# Redesigning a nanobody against a Dyella GFA family protein

The target is a GFA family protein from Dyella, or possibly one domain of it: MEYHARCHCSRVHFSFRSTEITSGKRCNCSLCIRRGAVLSPDYIMDADFTPHVDESDLAVYLWNDEVMRHYSCKACGIYIYGAVADEDGKDRYRVNLGCVDGLAALELDITIVDGKALPLADGS

The starting binder is a 115-residue nanobody: QVQLQESGGGLVQAGGSLRLSCAASGSIVSKNPTTWYRQAPGKQREWVATMTRSGRIGYASSVEGRFTLSRDNAKNTVYLQMNSLKPEDTAVYYCNLYEGGTQYWGQGTQVTVSS

Computed backbone of the complex, before any changes:
């Protein structure tokens, strides 16, 4: 299926292909709990992901060994997605489902991921 | 206060073309992303295309290669050129723009594609 997403102020848009989204994830690590987003249950691969955004409208936050890049809209502050490079240097994406048009993210079957149990620098 | 007005809709045969316009009050088209959505009866509103502030353009896969988004900053107007129209393109088309904390929508223009 093709999904379309945007931040609140519409400066950031993106599209992706995925199987039908019927579930979501929330992580309890120190970053994710403060962010409060319902995340896509799986990574979206680079071939299935298309940003429609000026890079100057994105803020990037690097945390925990700087492997994951966390993107937000500079203007409205909405968290958009996290990106991690694979072995070939291509990104894969964890999407904020609250940005997805026509998707009631809080009505999904939401699983809590124990991010505090992962080997992270700050133990979150 | 921003006002948006869509125009250029109508009835067209399959394979035909239409050009939609979205005229905005004020000089805001060059400063803000401009987006087209469409809504068919009984369906959710569907994203069609977005132009970013710098002029980068994204299209829904269902229209890519057939629709072309452009703007004329001097006229504060965005255009959606729709070619190779199909019956499934039948919808009310809306333009949308965010300015100063407010989402602005036009009243819509009907596009009907007959087989």
């Amino acid at each position: 299926m093709e999904y379309h997403a945007r931040c609140h102020c519409s400066r950031v848009h993106f599209s992706f292909r995925s199987t039908e989204i019927t579930s979501g994830k929330r992580c309890n690590c120190s970053l994710c709990i403060r962010r409060g987003a319902v995340l896509s249950p799986d990574y979206i691969m680079d071939a299935d992901f298309t940003p429609h955004v000026d890079e100057s409208d994105l803020a990037v936050y690097l945390w925990n060994d700087e492997v994951m890049r966390h993107y937000s809209c500079k203007a409205c502050g909405i968290y958009i997605y996290g990106a991690v490079a694979d072995e070939d240097g291509k990104d894969r994406y964890r999407v904020n489902l609250g940005c997805v048009d026509g998707l009631a993210a809080l009505e999904l079957d939401i699983t809590i991921v124990d991010g505090k149990a992962l080997p992270l620098a700050d133990g979150s | 206060q921003v006002q948006l007005q869509e125009s250029g809709g109508g009835l067209v045969q399959a394979g035909g073309s239409l050009r939609l316009s979205c005229a905005a009050s004020g000089s805001i088209v060059s400063k803000n992303p401009t987006t087209w959505y469409r809504q068919a009866p009984g369906k959710q509103r569907e994203w069609v295309a977005t132009m970013t502030r710098s002029g980068r353009i994204g299209y829904a896969s269902s229209v890519e290669g057939r629709f072309t988004l452009s703007r004329d900053n001097a006229k504060n107007t965005v255009y959606l050129q729709m070619n190779s129209l199909k019956p499934e393109d039948t919808a009310v088309y809306y333009c949308n723009l965010y300015e100063g904390g407010t989402q602005y929508w036009g009243q819509g223009t009907q596009v009907t594609v007959s087989s």

The site spans target strand residues E2, H4, R6, H13, S15, P51 and H52, and loop residues H8 to R11, V53, D54, A75 and G102. The binder's CDR1 lies against target S10, R11 and H13, its CDR2 against R11, H13 and the stretch from P51 to D57, and its CDR3 against H8 to S10. Its framework reaches target E2, H4 and H52.

Every structure and outcome here is computed, and none rests on measurement. Numbering runs sequentially along each chain, with no antibody scheme. Changes are always in the binder, and each mutant is compared with the parent, the best design up to that point.

## G100E/G101T

Q: Could G100E/G101T cost the binder some of its predicted grip?

A: Yes, the modelled grip loosens, and the starting design remains the parent. Neither CDR3 glycine has a steady target contact. Binder E100 only grazes target C9, and T101 finds no lasting partner. Binder Y98 gains packing against target H8 and S10, so the contacts do not explain the loss.

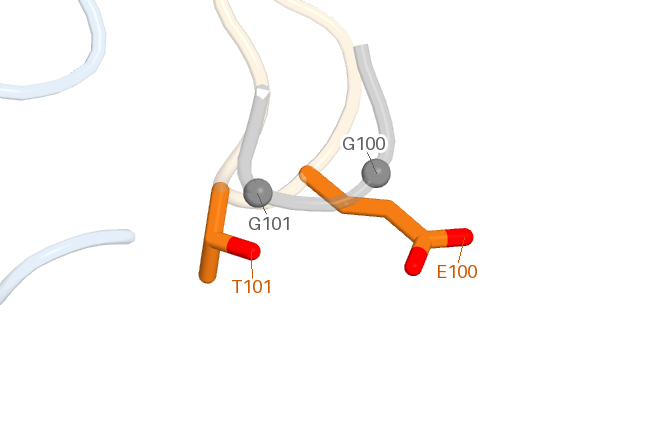
Close-up of G100E/G101T, with old side chains gray and new ones orange; target residues, blue in the close-ups, are too distant to be drawn here. Each close-up shows one of several predicted models, with close polar atoms joined by dashes; the discussion ignores those that don't recur across predictions.

## N96Y/Y98L

Q: Does predicted binding rise after N96Y/Y98L?

A: No, it falls, and the parent stays. In CDR3, binder N96 brushes target S10, and the much larger tyrosine merely brushes R6 as well. Binder L98 rests against target C9, as Y98 does in the parent. These similar contacts offer no clear cause.

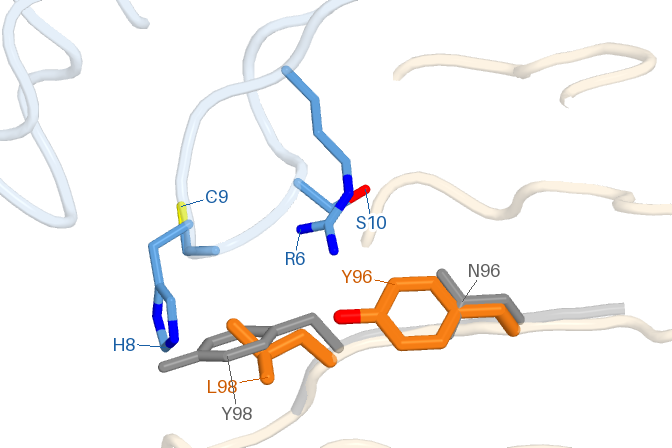
N96Y/Y98L beside target R6, H8, C9 and S10.

## K31D/Y98V

Q: Is the K31D/Y98V mutant expected to bind worse than the parent?

A: No, it is predicted to bind better and becomes the parent. Where binder Y98 packs against target C9, V98 also meets S10 and R11, and its backbone hydrogen-bonds to R11. The backbone of binder G100 gains a bond to that arginine too. In CDR1, K31 has no steady contact, while D31 lightly touches target R11.

A compact valine may let CDR3 settle closer, and an acid should suit the nearby arginine better than a lysine. The two effects cannot be separated.

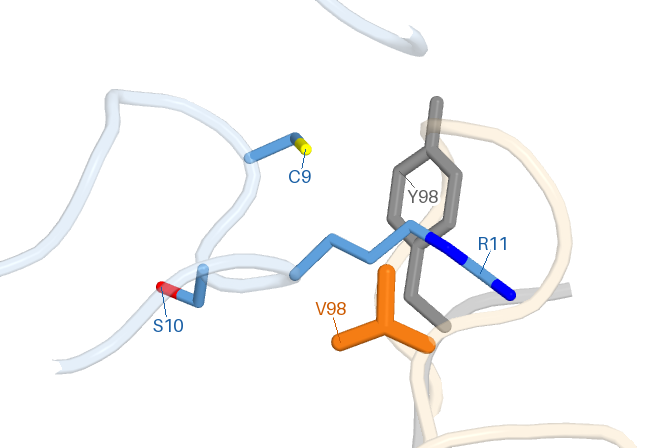
Y98V with target C9, S10 and R11, the old binder laid onto the new pose.

## R53E/G100P

Q: Following R53E/G100P, how does predicted binding compare with the parent's?

A: It is far worse, so the parent stays. In CDR2, binder R53 forms a salt bridge with target D57 and hydrogen bonds with D54 and S56, but sits near the positive R11. Glutamate reverses this, pairing with target R11 while approaching the negative D54 and D57. In CDR3, P100 packs against target R11 without glycine's backbone bond, and binder Q103 loses hold of target S10. Charge repulsion and a disturbed CDR3 may both contribute.

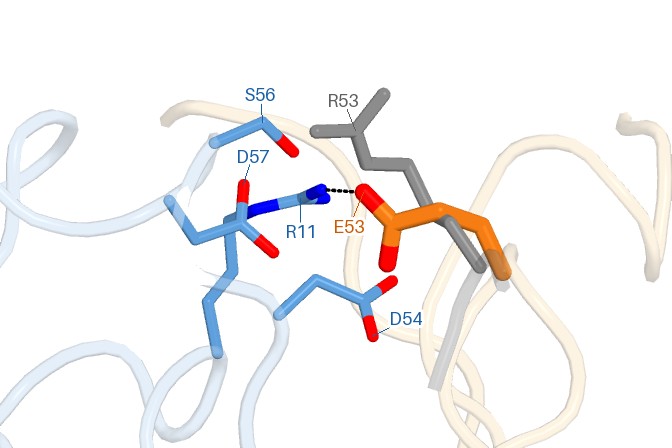
R53E among target R11, D54, S56 and D57.

## T50S/T52N

Q: Is T50S/T52N predicted to strengthen or weaken binding?

A: It is predicted to weaken it greatly, and the parent stays. In CDR2, binder T50 packs against target H13, while T52 packs against V53 and D54 and hydrogen-bonds to D54. The mutant cannot be placed reliably, so its contacts are unknown. Threonine offers both a methyl for packing and a hydroxyl for bonding, a combination neither replacement keeps.

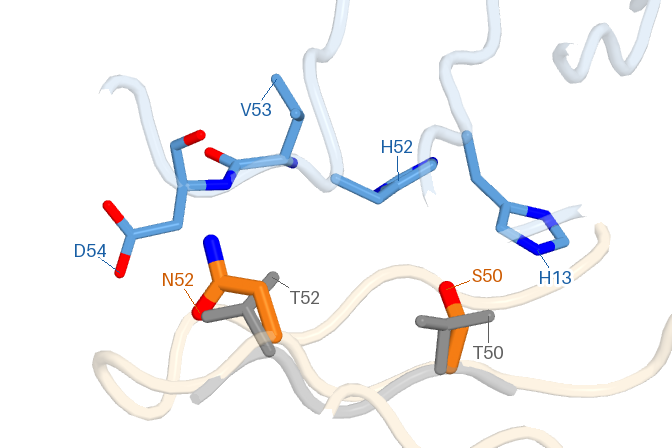
T50S/T52N near target H13, H52, V53 and D54.

## T50F/E99W

Q: Might T50F/E99W loosen the binder's predicted hold?

A: Yes, it loosens sharply in the model, and the parent is kept. Binder T50 lies against target H13, while E99 in CDR3 only skims target R11. No trustworthy arrangement emerges for the mutant. Phenylalanine may be too bulky beside the histidine, though the tryptophan also adds bulk and removes an acid near the arginine.

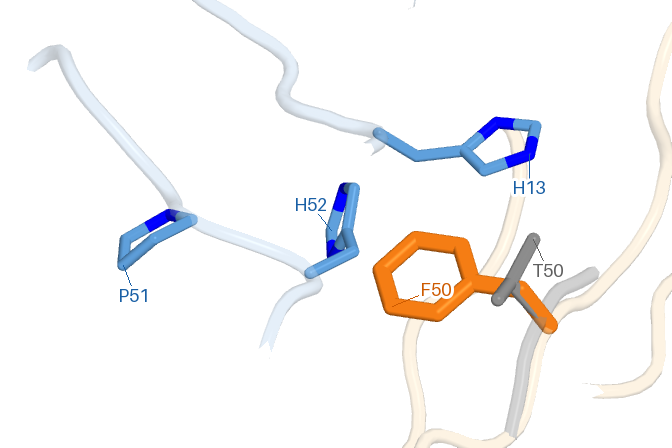
T50F near target H13, P51 and H52, the mutant laid onto the parent's pose.

## N32G/R53A

Q: Does computed binding go up after N32G/R53A?

A: Yes, it rises, and this mutant becomes the parent. Binder A53 gives up the arginine's links to target S56 and D57 but keeps the backbone hydrogen bond to D54, and it places no positive charge near target R11. In CDR1, G32 touches R11 as lightly as N32 does. Binder D31 gains a backbone bond to target R11 as V98 loses one, and binder T35 and Q103 gain contacts with target H13 and H8, respectively.

With opposite charges flanking binder position 53, a small neutral residue may fit better than arginine or glutamate. Glycine's flexibility could also help CDR1 adjust.

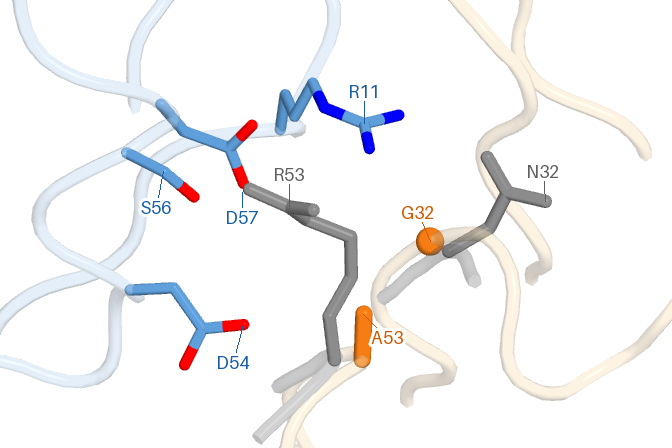
N32G/R53A with target R11, D54, S56 and D57.

## A53S/S54L

Q: Is the A53S/S54L mutant a poorer predicted binder than the parent?

A: Yes, much poorer, so the parent stays. Both CDR2 residues hydrogen-bond to target D54 through their backbones, and binder S54 adds its hydroxyl. The mutant's position on the target is uncertain. Leucine cannot replace that hydroxyl and would put a greasy group beside a charge, making it the likelier cause, though this is not isolated.

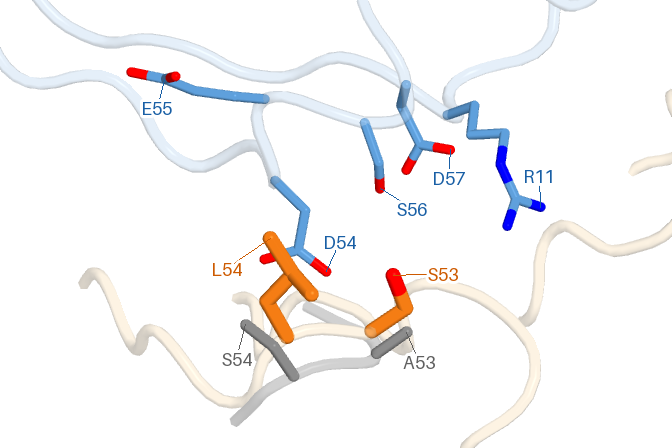
A53S/S54L near target R11 and D54 to D57, the mutant laid onto the parent's pose.

## T50E/S54N

Q: After T50E/S54N, how does the binder compare with the parent in modelled binding?

A: It fares far worse and is set aside. The changes alter CDR2's packing against target H13 and its bonding to target D54, and no dependable pose results. Glutamate may be too long and too charged for binder position 50. Asparagine can donate hydrogen bonds, but perhaps not with serine's short reach.

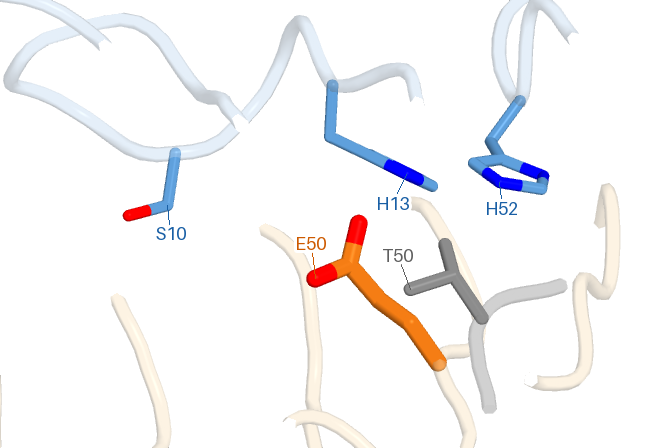
T50E near target S10, H13 and H52.

## P33S/T52N

Q: Should we expect P33S/T52N to strengthen or weaken binding?

A: The prediction is a large weakening, and the parent stays. Binder P33 in CDR1 packs against target R11, while T52 nestles against target H52, V53 and D54 and bonds to the aspartate. As with the earlier mutant carrying T52N, the complex cannot be modelled with confidence. That casts suspicion on asparagine, although losing proline's rigid ring may also matter.

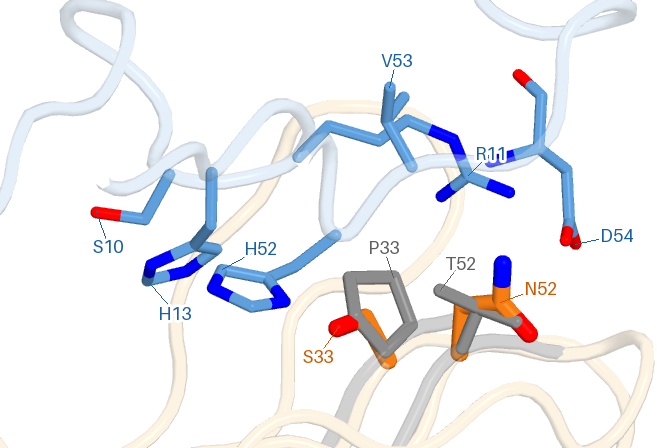
P33S/T52N near target R11, H52, V53 and D54, the mutant laid onto the parent's pose.

## P33R/G100M

Q: Could P33R/G100M take away some of the predicted grip?

A: Yes, the modelled grip loosens greatly, and the parent is kept. Both original residues engage target R11, binder P33 by packing and G100 through its backbone. The mutant has no convincing placement. An arginine beside target R11 would invite repulsion, and methionine may crowd the CDR3 loop.

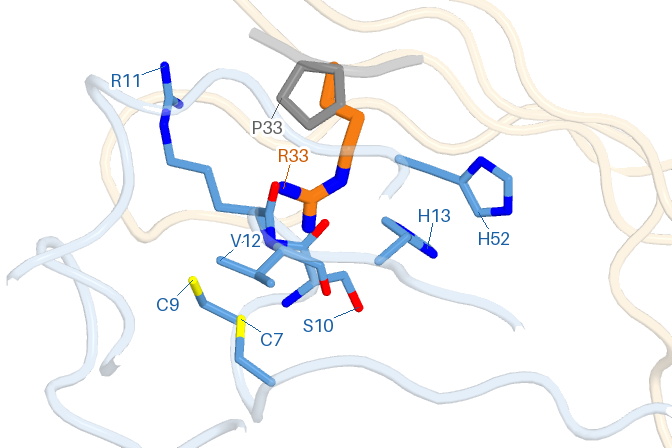
P33R near target S10, R11 and H13, the mutant laid onto the parent's pose.

## R56K/G101T

Q: Does predicted binding increase with R56K/G101T?

A: Yes, it increases, and this mutant becomes the parent. In CDR2, binder R56 hydrogen-bonds to the backbone of target P51, whereas K56 only brushes P51, V53 and D54. In CDR3, G101 hardly reaches target C9 and A75, but T101 packs against both.

That packing plausibly drives the gain, although the lysine's share is unknown. G101T makes no steady contact when paired with G100E in the starting design, so its value probably depends on the surrounding loop.

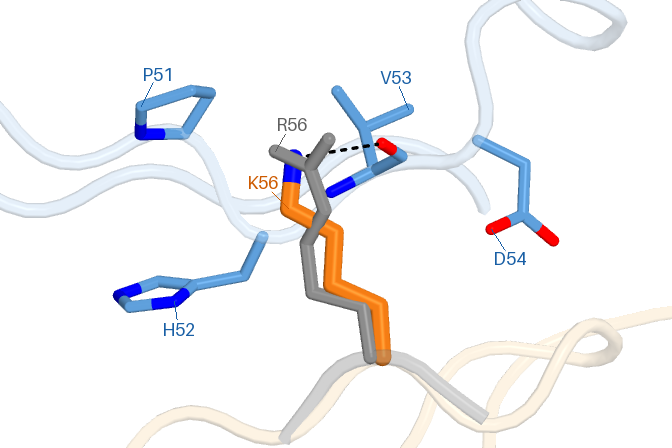
R56K beside target P51, H52, V53 and D54.

## T50P/G58K

Q: Is the T50P/G58K mutant computed to bind less well than the parent?

A: Yes, far less well, and the parent stays. In CDR2, binder T50 packs against target H13, and G58 just touches target H52. The mutant's docking is too uncertain to read contacts from. Proline could distort the binder's backbone, and lysine may lack room where glycine fits.

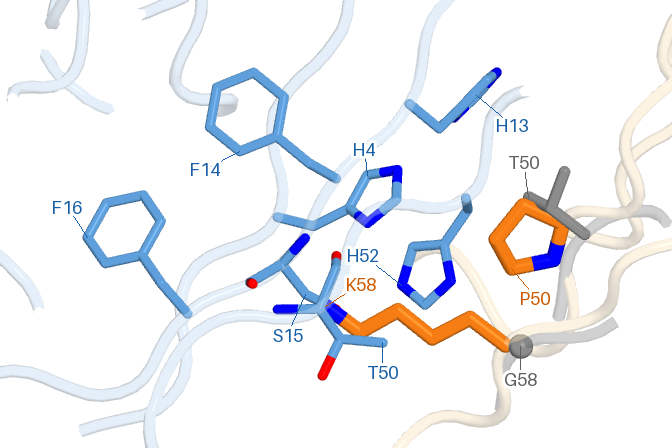
T50P/G58K near target H4, H13, S15 and H52, the mutant laid onto the parent's pose.

## S54P/G100V

Q: With S54P/G100V, how does expected binding compare with the parent's?

A: It is much worse, so the parent stays. Proline has neither serine's hydroxyl nor a backbone NH, and binder P54 merely rests against target D54. Binder T52 and A53 lose their hydrogen bonds to that aspartate as well. In CDR3, V100 keeps glycine's backbone bond to target R11, which points to the broken CDR2 network as the likelier cause.

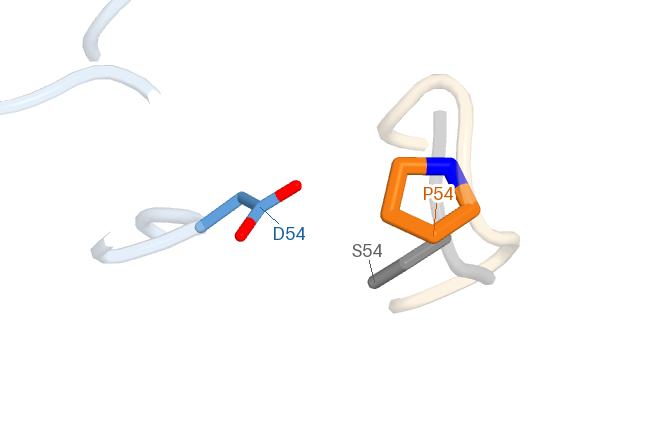
S54P against target D54.

## T50S/K56E

Q: Is T50S/K56E predicted to tighten or weaken binding?

A: It is predicted to weaken it, and the parent is kept. Lacking threonine's methyl, binder S50 no longer packs against target H13 and only grazes H52. Binder E56 loses the lysine's light contacts, perhaps repelled by target D54. This CDR2 mutant keeps a pose and suffers less than T50S/T52N, hinting that T52N adds to that earlier loss, though the parents differ.

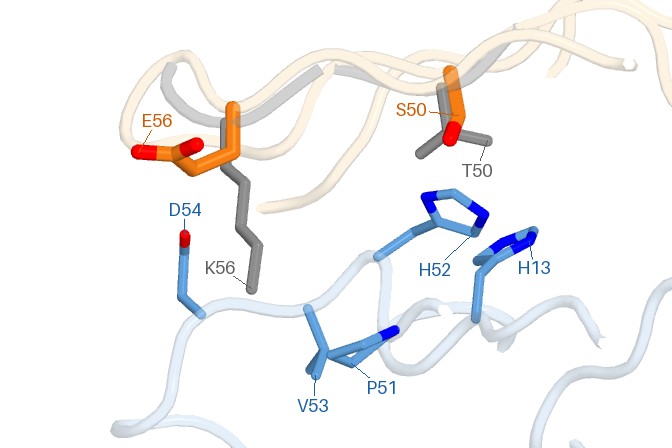
T50S/K56E near target H13, P51, H52, V53 and D54.

## T35F/T52A

Q: Might T35F/T52A cost the binder some of its modelled hold?

A: Yes, the predicted hold loosens markedly, and the parent stays. In CDR1, F35 keeps threonine's packing against target H13 and adds S10. In CDR2, A52 loses the hydrogen bond to target D54 and the packing against V53 and D54, leaving only faint contact with H52 and D54. That loss seems the likelier explanation, though phenylalanine's bulk may contribute.

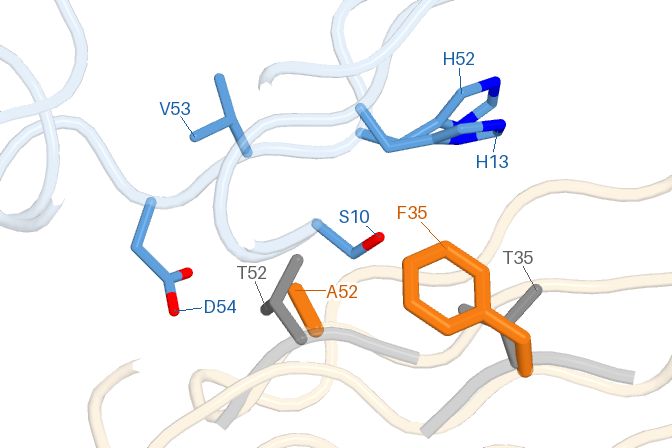
T35F/T52A with target S10, H13, H52, V53 and D54.

## D31E/P33T

Q: Does modelled binding rise after D31E/P33T?

A: No, it falls, and the parent stays. In CDR1, the parent's D31 holds target R11 through a backbone bond and a salt bridge, but the longer E31 keeps only the backbone bond. Binder T33 packs against R11 like proline and adds a bond to its backbone. In CDR3, V98 and T101 gain packing against target C9 and C76, respectively, while G100 loses its bond to R11. The lost links to the arginine may outweigh these gains.

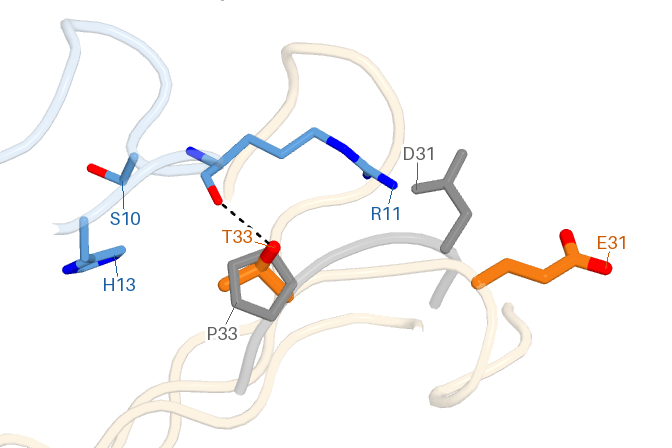
D31E/P33T beside target S10, R11 and H13.

## The final design

The best design combines K31D/Y98V, N32G/R53A and R56K/G101T: QVQLQESGGGLVQAGGSLRLSCAASGSIVSDGPTTWYRQAPGKQREWVATMTASGKIGYASSVEGRFTLSRDNAKNTVYLQMNSLKPEDTAVYYCNLVEGTTQYWGQGTQVTVSS

It is predicted to bind far better than the starting nanobody, and its interface is modelled with confidence.

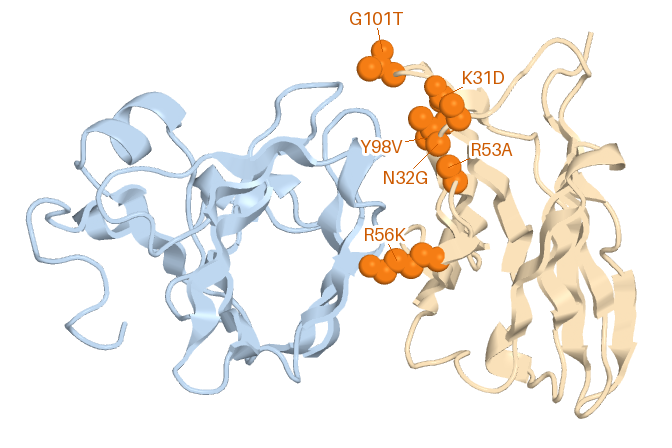
The final complex, with the target pale blue, the binder pale orange and side chains that differ from the start as orange spheres.

## What this target wants from a binder

Because the changes come in pairs, preferences at single positions are inferences.

At target D54, the predictions favor short hydrogen-bond donors: binder T52 and S54, supported by the backbone of a small, neutral A53. At target R11, they favor an aspartate at binder position 31 for a salt bridge, proline at 33 for packing and glycine at 100, which bonds through its backbone.

Elsewhere they favor compact, branched side chains: binder T35 and T50 against target H13, V98 against S10 and R11, and T101 against C9 and A75. Binder Q103 bonds to target H8 and S10. In the framework, W47 covers target H4 and H52, and S61 bonds to E2. These last three binder positions are never varied, so their importance is untested.

The predictions argue against positive charges near target R11, acids near target D54 and D57, and bulky side chains at binder position 50. Above all, they favor keeping binder T50, T52 and S54, since every mutant that replaces one of them is predicted to bind worse.